Mutations in a nanobody directed at the toxin RelE

The surface that the nanobody covers on the addiction module toxin RelE of Phyllobacterium zundukense is mostly helical, mixes charged and nonpolar side chains, and is flanked by the toxin's N-terminal segment. All structures and outcomes described here come from computation, not from measurement.

Target: MKQLKFLGDSIKRLRDFPAFARQDAGYQLDKVQRGEEPDDYKPMPSISRGVAEIRIWDDSGTYRLIYTAKMPDAVCVLSVFQKKTQTTRAQEIRLA

Starting nanobody: EVQLVESGGGLVQAGGSLRLSCVASGITVSLSVLAWYRQPPGNERDWVATIYRDKTDYADSVKGRFTVSRDNAKNTLYLQMNSLEPEDTATYYCWDLFNQIWGQGTLVTVSS

Folding the sequences together gives this model.
């Protein structure tokens, strides 16, 4: 099982999710740690190969986790955010 | 400080039942993503079940035989294991996703 690592302020942002969204996100990350695919994700080759976006749908809004599992011993969470408009926060993704 | 303490393991005959407990401190089980894993002798840890929110998920090998649940008042996670088979012999671990911590484990031995 791979170790879970949070880059930048991503763990702080994840802990600030509403309780149900945070737990849904945690479940998806648990699946990735054990080598499974998230239930709803999108590859993000525009950032880098092996990078993908987990999509979390909640009553309070839509949440995104940008991650990579290409390393043999780690899953890295690069960026975490709530989608506030149809325009994704490109700054958050680029900092990943 | 987050701690998970498993108990309830033991020796049981095939076809029998056991209930494992995982007492948590430093977290609230109803707000957490918690799982049971098991490590058969000489093998890697295998996922057994996960509980989060009002939802549960199980490995195919245990579906219909094992039930994960929690008691929020006691801050405790449970694994009810029924129709046990010799292949269920393992050390069973409680796991907290957000803190990335394991308990010390409880041994279950299923004899034929």
């Amino acid at each position: 099982m791979k170790q879970l690592k949070f880059l930048g302020d991503s763990i702080k942002r994840l802990r600030d999710f509403p309780a149900f969204a945070r737990q849904d996100a945690g479940y998806q990350l648990d699946k990735v740690q054990r080598g499974e695919e998230p239930d709803d994700y999108k590859p993000m080759p525009s950032i880098s190969r092996g990078v993908a976006e987990i999509r979390i749908w909640d009553d309070s809004g839509t949440y995104r986790l940008i991650y990579t599992a290409k390393m043999p011993d780690a899953v890295c969470v690069l960026s975490v955010f709530q989608k506030k408009t149809q325009t994704t926060r490109a700054q958050e993704i680029r900092l990943a | 400080e987050v701690q998970l303490v498993e108990s309830g393991g033991g020796l049981v005959q095939a076809g029998g039942s056991l209930r494992l407990s995982c007492v948590a401190s430093g977290i609230t089980v109803s707000l957490s993503v918690l799982a049971w894993y098991r490590q058969p002798p000489g093998n890697e840890r295998d996922w057994v079940a996960t509980i989060y929110r009002d939802k549960t998920d199980y490995a195919d090998s245990v579906k219909g035989r094992f039930t994960v649940s929690r008691d929020n008042a006691k801050n405790t996670l449970y694994l009810q294991m029924n129709s046990l088979e010799p292949e269920d012999t393992a050390t069973y671990y409680c796991w907290d996703l957000f803190n990335q911590i394991w308990g010390q484990g409880t041994l279950v031995t299923v004899s034929s």

Numbering runs sequentially along each chain, without an antibody numbering scheme. Mutations are always in the nanobody. Each mutant is made from, and compared with, the best design so far, called the working design.

1. The mutation is T to Y at position 50 in CDR2, where threonine lies against target Y27 and hydrogen-bonds to target D30. The mutant ranks far worse and yields no reliable model of the complex. The site probably lacks room for a ring.

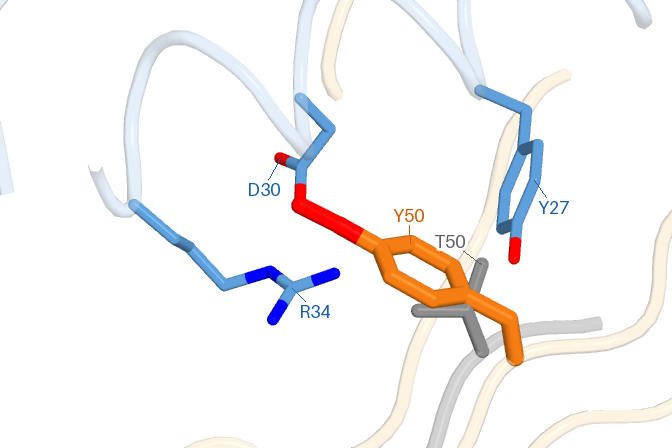
T to Y at position 50 near target Y27, D30 and R34, with the old side chain gray, the new one orange and target residues blue. Only one of the repeated predictions is pictured each time, with dashes for its possible hydrogen bonds; a bond that most other predictions lack is treated as absent in the text.

2. Y to R at position 52 accompanies L to E at position 97 in CDR3. Y52 rests on target Q23, D24 and Y27, and L97 on target L4, G26 and D30. The pair ranks lower. R52 forms a salt bridge with target D24, but E97 loses target L4 and brings its negative charge close to target D30. That repulsion may contribute, as may the loss of the tyrosine.

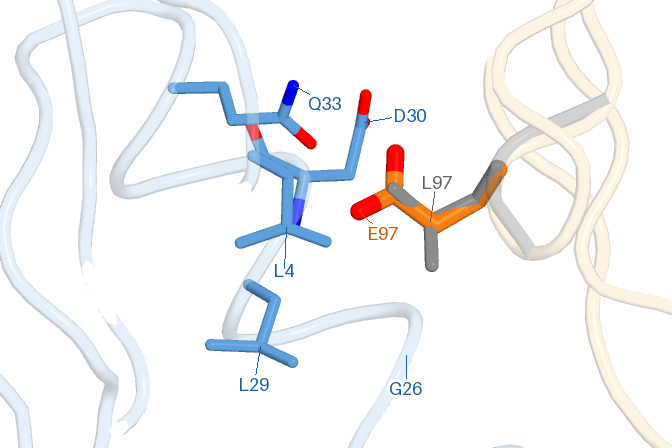
L to E at position 97, with target L4, G26 and D30.

3. Y to F at position 52 removes only the hydroxyl from the ring that meets target Q23, D24 and Y27. The result ranks far lower, with no dependable binding pose predicted. The hydroxyl seems to matter, although the starting contacts do not show why.

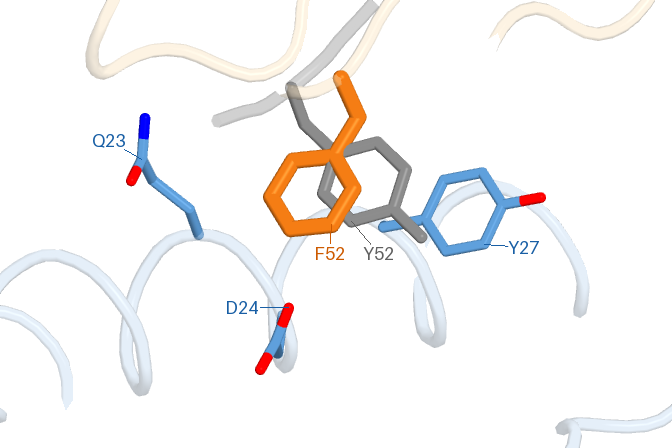
Y to F at position 52, with target Q23, D24 and Y27.

4. L to G at position 97 and F to W at position 98 alter neighboring CDR3 residues. L97 contacts target L4, G26 and D30, while F98 contacts target L14, R22 and G26. This mutant ranks far worse, and its placement on the toxin is uncertain. Glycine may leave a gap and loosen the loop, or tryptophan may be too bulky.

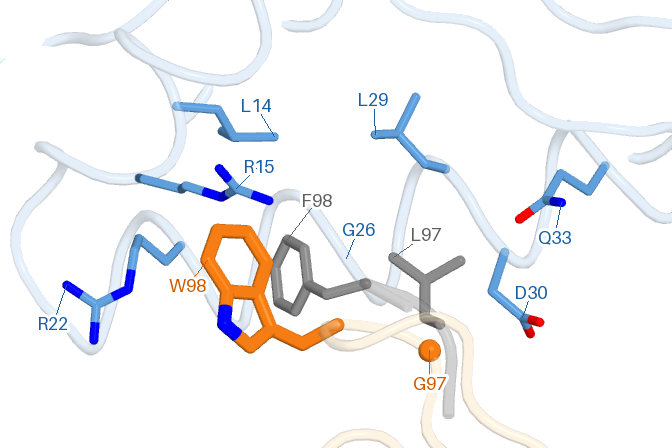
L to G at position 97 and F to W at position 98, with target L14, R22, G26 and D30.

5. L to R at position 31 in CDR1 comes with D to Y at position 57 in CDR2. L31 only grazes target A19, R22 and Q23, whereas D57 touches and hydrogen-bonds to target Y27. The combination ranks far lower and has no trustworthy pose. Repulsion from target R22 and loss of the aspartate's hydrogen bond are both plausible causes.

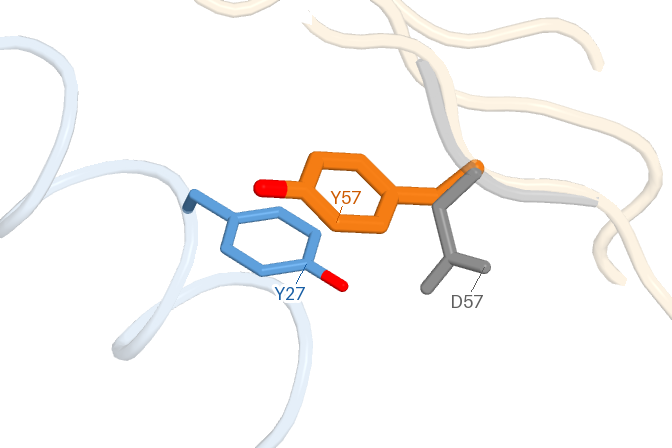
D to Y at position 57 beside target Y27, with the mutant superimposed on the earlier design's pose.

6. R to Y at position 53 replaces a CDR2 residue that touches target F20, Q23 and D24, with a salt bridge to D24 and a backbone hydrogen bond to Q23. The mutant ranks better and becomes the working design. Y53 keeps the backbone bond and covers target A19, F20 and Q23. Nearby, nanobody K55 reaches target F20, and Y52 gains a hydrogen bond to target D24. An aromatic ring apparently suits this nonpolar patch well enough to outweigh the lost salt bridge.

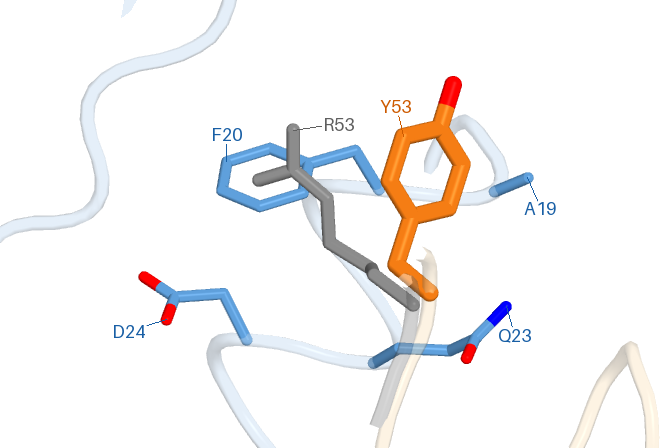
R to Y at position 53, with target A19, F20, Q23 and D24.

7. L to E at position 31 is paired with L to V at position 97. L31 brushes target R22 and Q23, and L97 now lies on target G26 and D30. Ranking higher, this mutant is carried forward. E31 makes a salt bridge with target R22, and V97 preserves leucine's contacts. Nanobody Q100 gains a hydrogen bond to the backbone of target L4, while Y52 loses its bond to target D24. The new charge pair is a likely benefit, but neither mutation is tested alone.

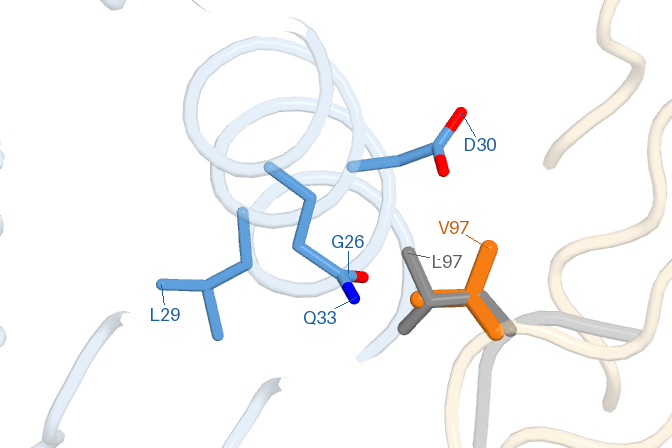
L to V at position 97, with target G26, L29 and D30.

8. A to G at position 35 and Y to S at position 52 shorten two side chains. A35 scarcely meets target D30, and Y52 lies across target Q23, D24 and Y27. The mutant ranks far worse. G35 makes no steady contact, S52 misses target D24, and nanobody D57 loses its hydrogen bond to target Y27. New polar contacts form elsewhere, but probably cannot make up for the missing ring.

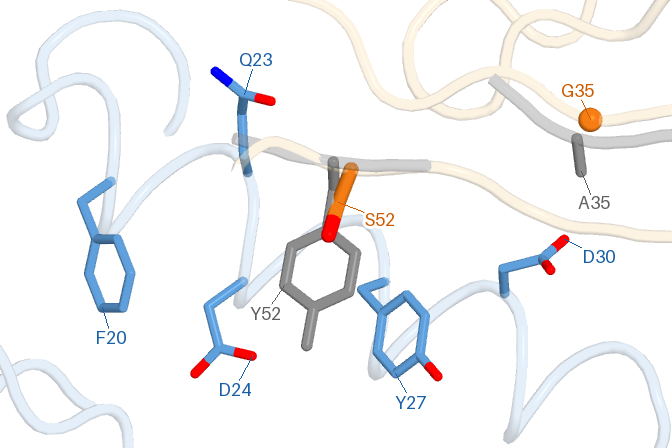
A to G at position 35 and Y to S at position 52, with target Q23, D24, Y27 and D30.

9. Y to M at position 52 puts a flexible chain in place of the ring on target Q23, D24 and Y27. It ranks far lower. M52 retains those partners and adds target F20, yet nanobody V33, Y53 and K55 lose target Y27, A19 and F20, respectively. Tyrosine may therefore help position its neighbors as well as make its own contacts.

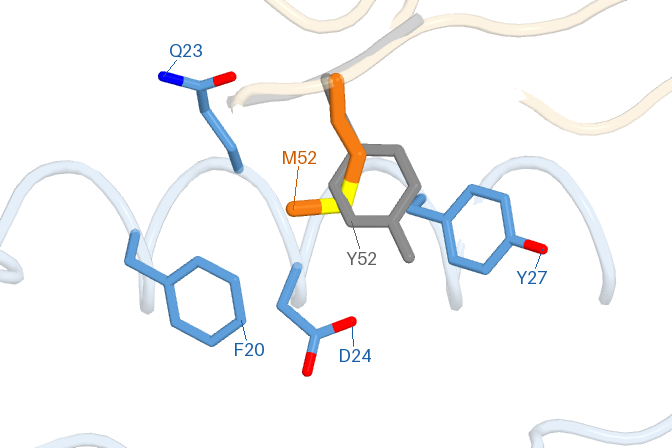
Y to M at position 52, with target F20, Q23, D24 and Y27.

10. E to S at position 31 alters the salt-bridge partner of target R22, and Y to R at position 52 alters the residue on target Q23, D24 and Y27. Together they rank far worse. S31 makes only glancing contact, R52 does not pair with target D24 this time, and the neighboring contacts lost with methionine disappear again. Both mutations may carry a cost.

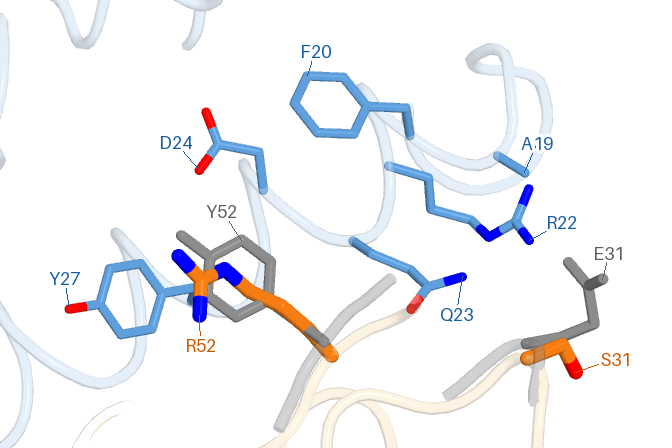
E to S at position 31 and Y to R at position 52, with target R22, Q23, D24 and Y27.

11. V to F at position 97 joins F to Y at position 98. V97 touches target G26 and D30, and F98 touches target L14, R22 and G26. This mutant ranks better and is the new working design. F97 extends to target L4 and L29. Y98 adds target I11 and R15, makes a backbone hydrogen bond with R15, and bonds to the target backbone at R22 and G26. Nanobody Y52 also regains its bond to target D24. Fuller nonpolar packing and added hydrogen bonds probably both help, though their shares are unknown.

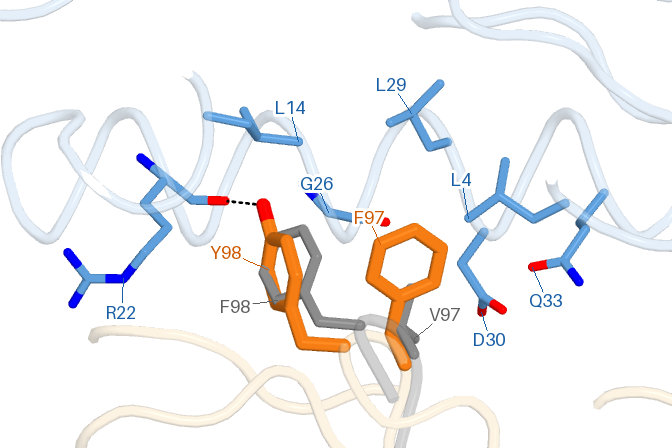
V to F at position 97 and F to Y at position 98, with target L4, L14, R22, G26 and L29.

12. W to I at position 95 changes the CDR3 residue that rests on target M1 and hydrogen-bonds to target D30. The mutant ranks lower. I95 has no stable contact with the toxin, and nanobody W102 also loses target M1. Isoleucine presumably lacks the reach of the indole ring, and its side chain cannot donate a hydrogen bond.

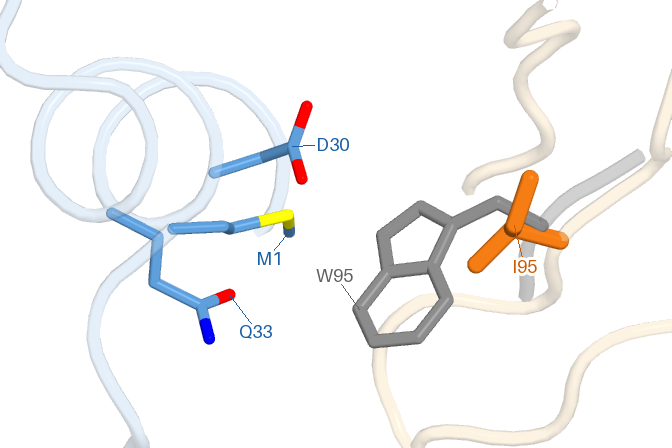
W to I at position 95, with target M1, D30 and Q33.

13. V to Y at position 33 in CDR1 is combined with W to I at position 95. V33 sits against target Q23, G26 and Y27, and W95 engages target M1 and D30. The pair ranks far worse. Y33 hydrogen-bonds to target D30 but leaves Q23, I95 again makes no steady contact, and nanobody Q100 loses target L4 and Q33. Since the drop exceeds that with I95 alone, the larger side chain at 33 probably crowds the interface.

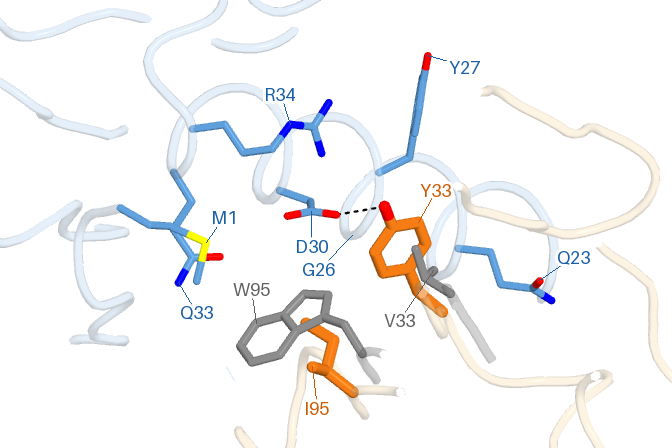
V to Y at position 33 and W to I at position 95, with target M1, G26, Y27 and D30.

14. T to P at position 50 accompanies Y to E at position 52. T50 touches target Y27, while Y52 covers target Q23, D24 and Y27 and hydrogen-bonds to D24. This mutant ranks far lower. P50 loses steady contact, E52 sits near the like charge of target D24, and nanobody Y53 loses its backbone bond to target Q23. Repulsion and a backbone distorted by proline could each unsettle CDR2.

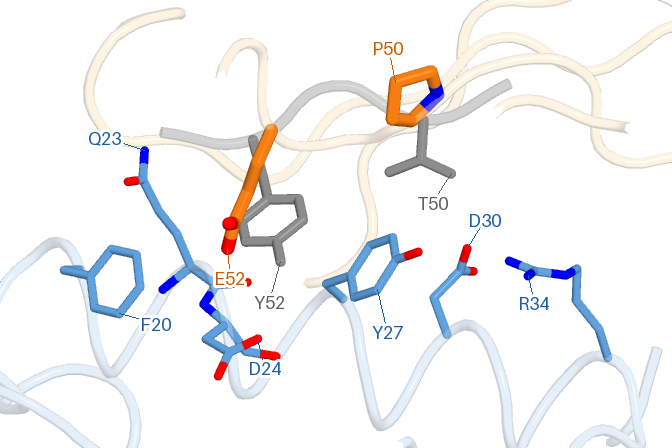
T to P at position 50 and Y to E at position 52, with target Q23, D24 and Y27.

15. Y to F at position 52 comes with Y to R at position 98. Y52 bonds to target D24, and Y98 lies among target I11, L14, R15, R22 and G26. The mutant ranks far worse, without a credible modelled pose. F52 did the same by itself in mutant 3, so the effect of R98 is unclear, although the target arginines could repel it.

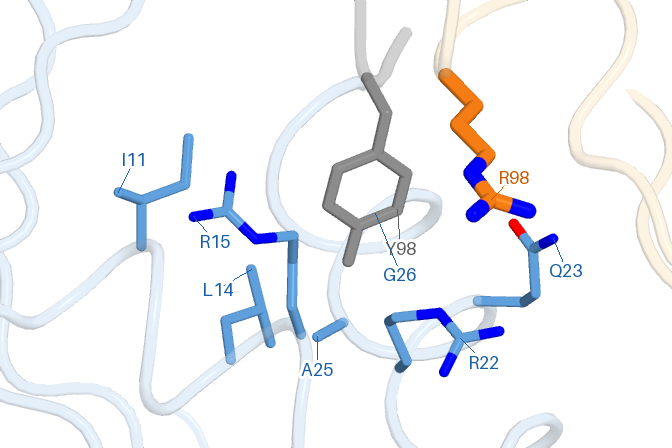
Y to R at position 98, with target I11, L14, R15 and R22.

16. F to K at position 97 is paired with Y to F at position 98. F97 covers target L4, G26, L29 and D30, and Y98 bonds to the target backbone at R22 and G26. The result ranks far lower. K97 gains a salt bridge with target D30 and a hydrogen bond to Q33, but gives up L4 and L29. F98 loses the bonds to target R22 and G26, and nanobody Y37 loses its bond to target D30. The new polar contacts apparently do not repay these losses.

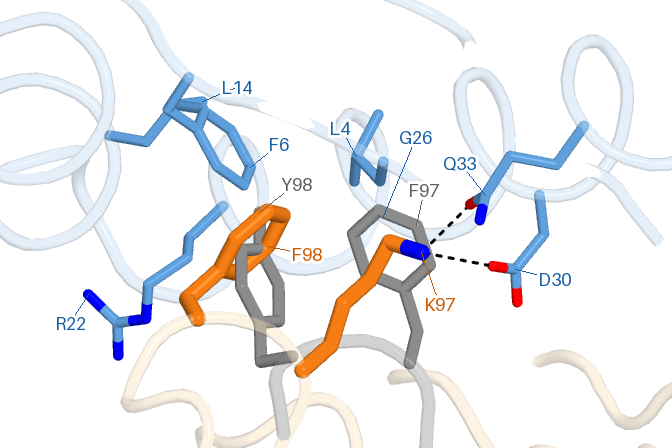
F to K at position 97 and Y to F at position 98, with target L4, R22, G26, D30 and Q33.

The best design overall is mutant 11, which carries E31, Y53, F97 and Y98. It ranks far better than the starting nanobody, and its interface is predicted with confidence.

Final nanobody: EVQLVESGGGLVQAGGSLRLSCVASGITVSESVLAWYRQPPGNERDWVATIYYDKTDYADSVKGRFTVSRDNAKNTLYLQMNSLEPEDTATYYCWDFYNQIWGQGTLVTVSS

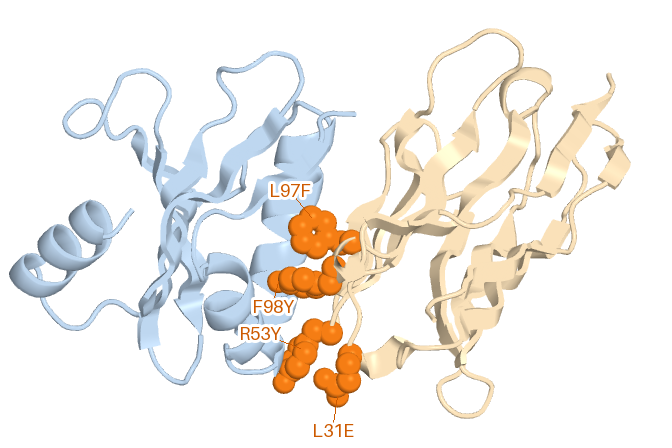
The whole final complex, with the target pale blue, the nanobody pale orange and side chains that differ from the start as orange spheres.

The predictions favor a binder that lays aromatic side chains along the target helix from A19 to D30. In CDR2, they favor tyrosine at 52 over target Q23, D24 and Y27, where every mutant with a replacement ranks lower, and tyrosine at 53 over target A19 and F20. In CDR3, they favor W95 against target M1 and D30, together with the pair F97, reaching target L4 and L29, and Y98, bonding to the target backbone. Compact residues appear to suit nanobody positions 33 and 50. An acid at 31 complements target R22, with support only from paired mutations, while nanobody D57 and Y37 supply hydrogen bonds to target Y27 and D30.

The predictions argue against bulk at 33 or 50, acids at 52 or 97 beside target D24 or D30, and trading the rings at 52, 95 or 97 for smaller or charged side chains, even when a salt bridge results.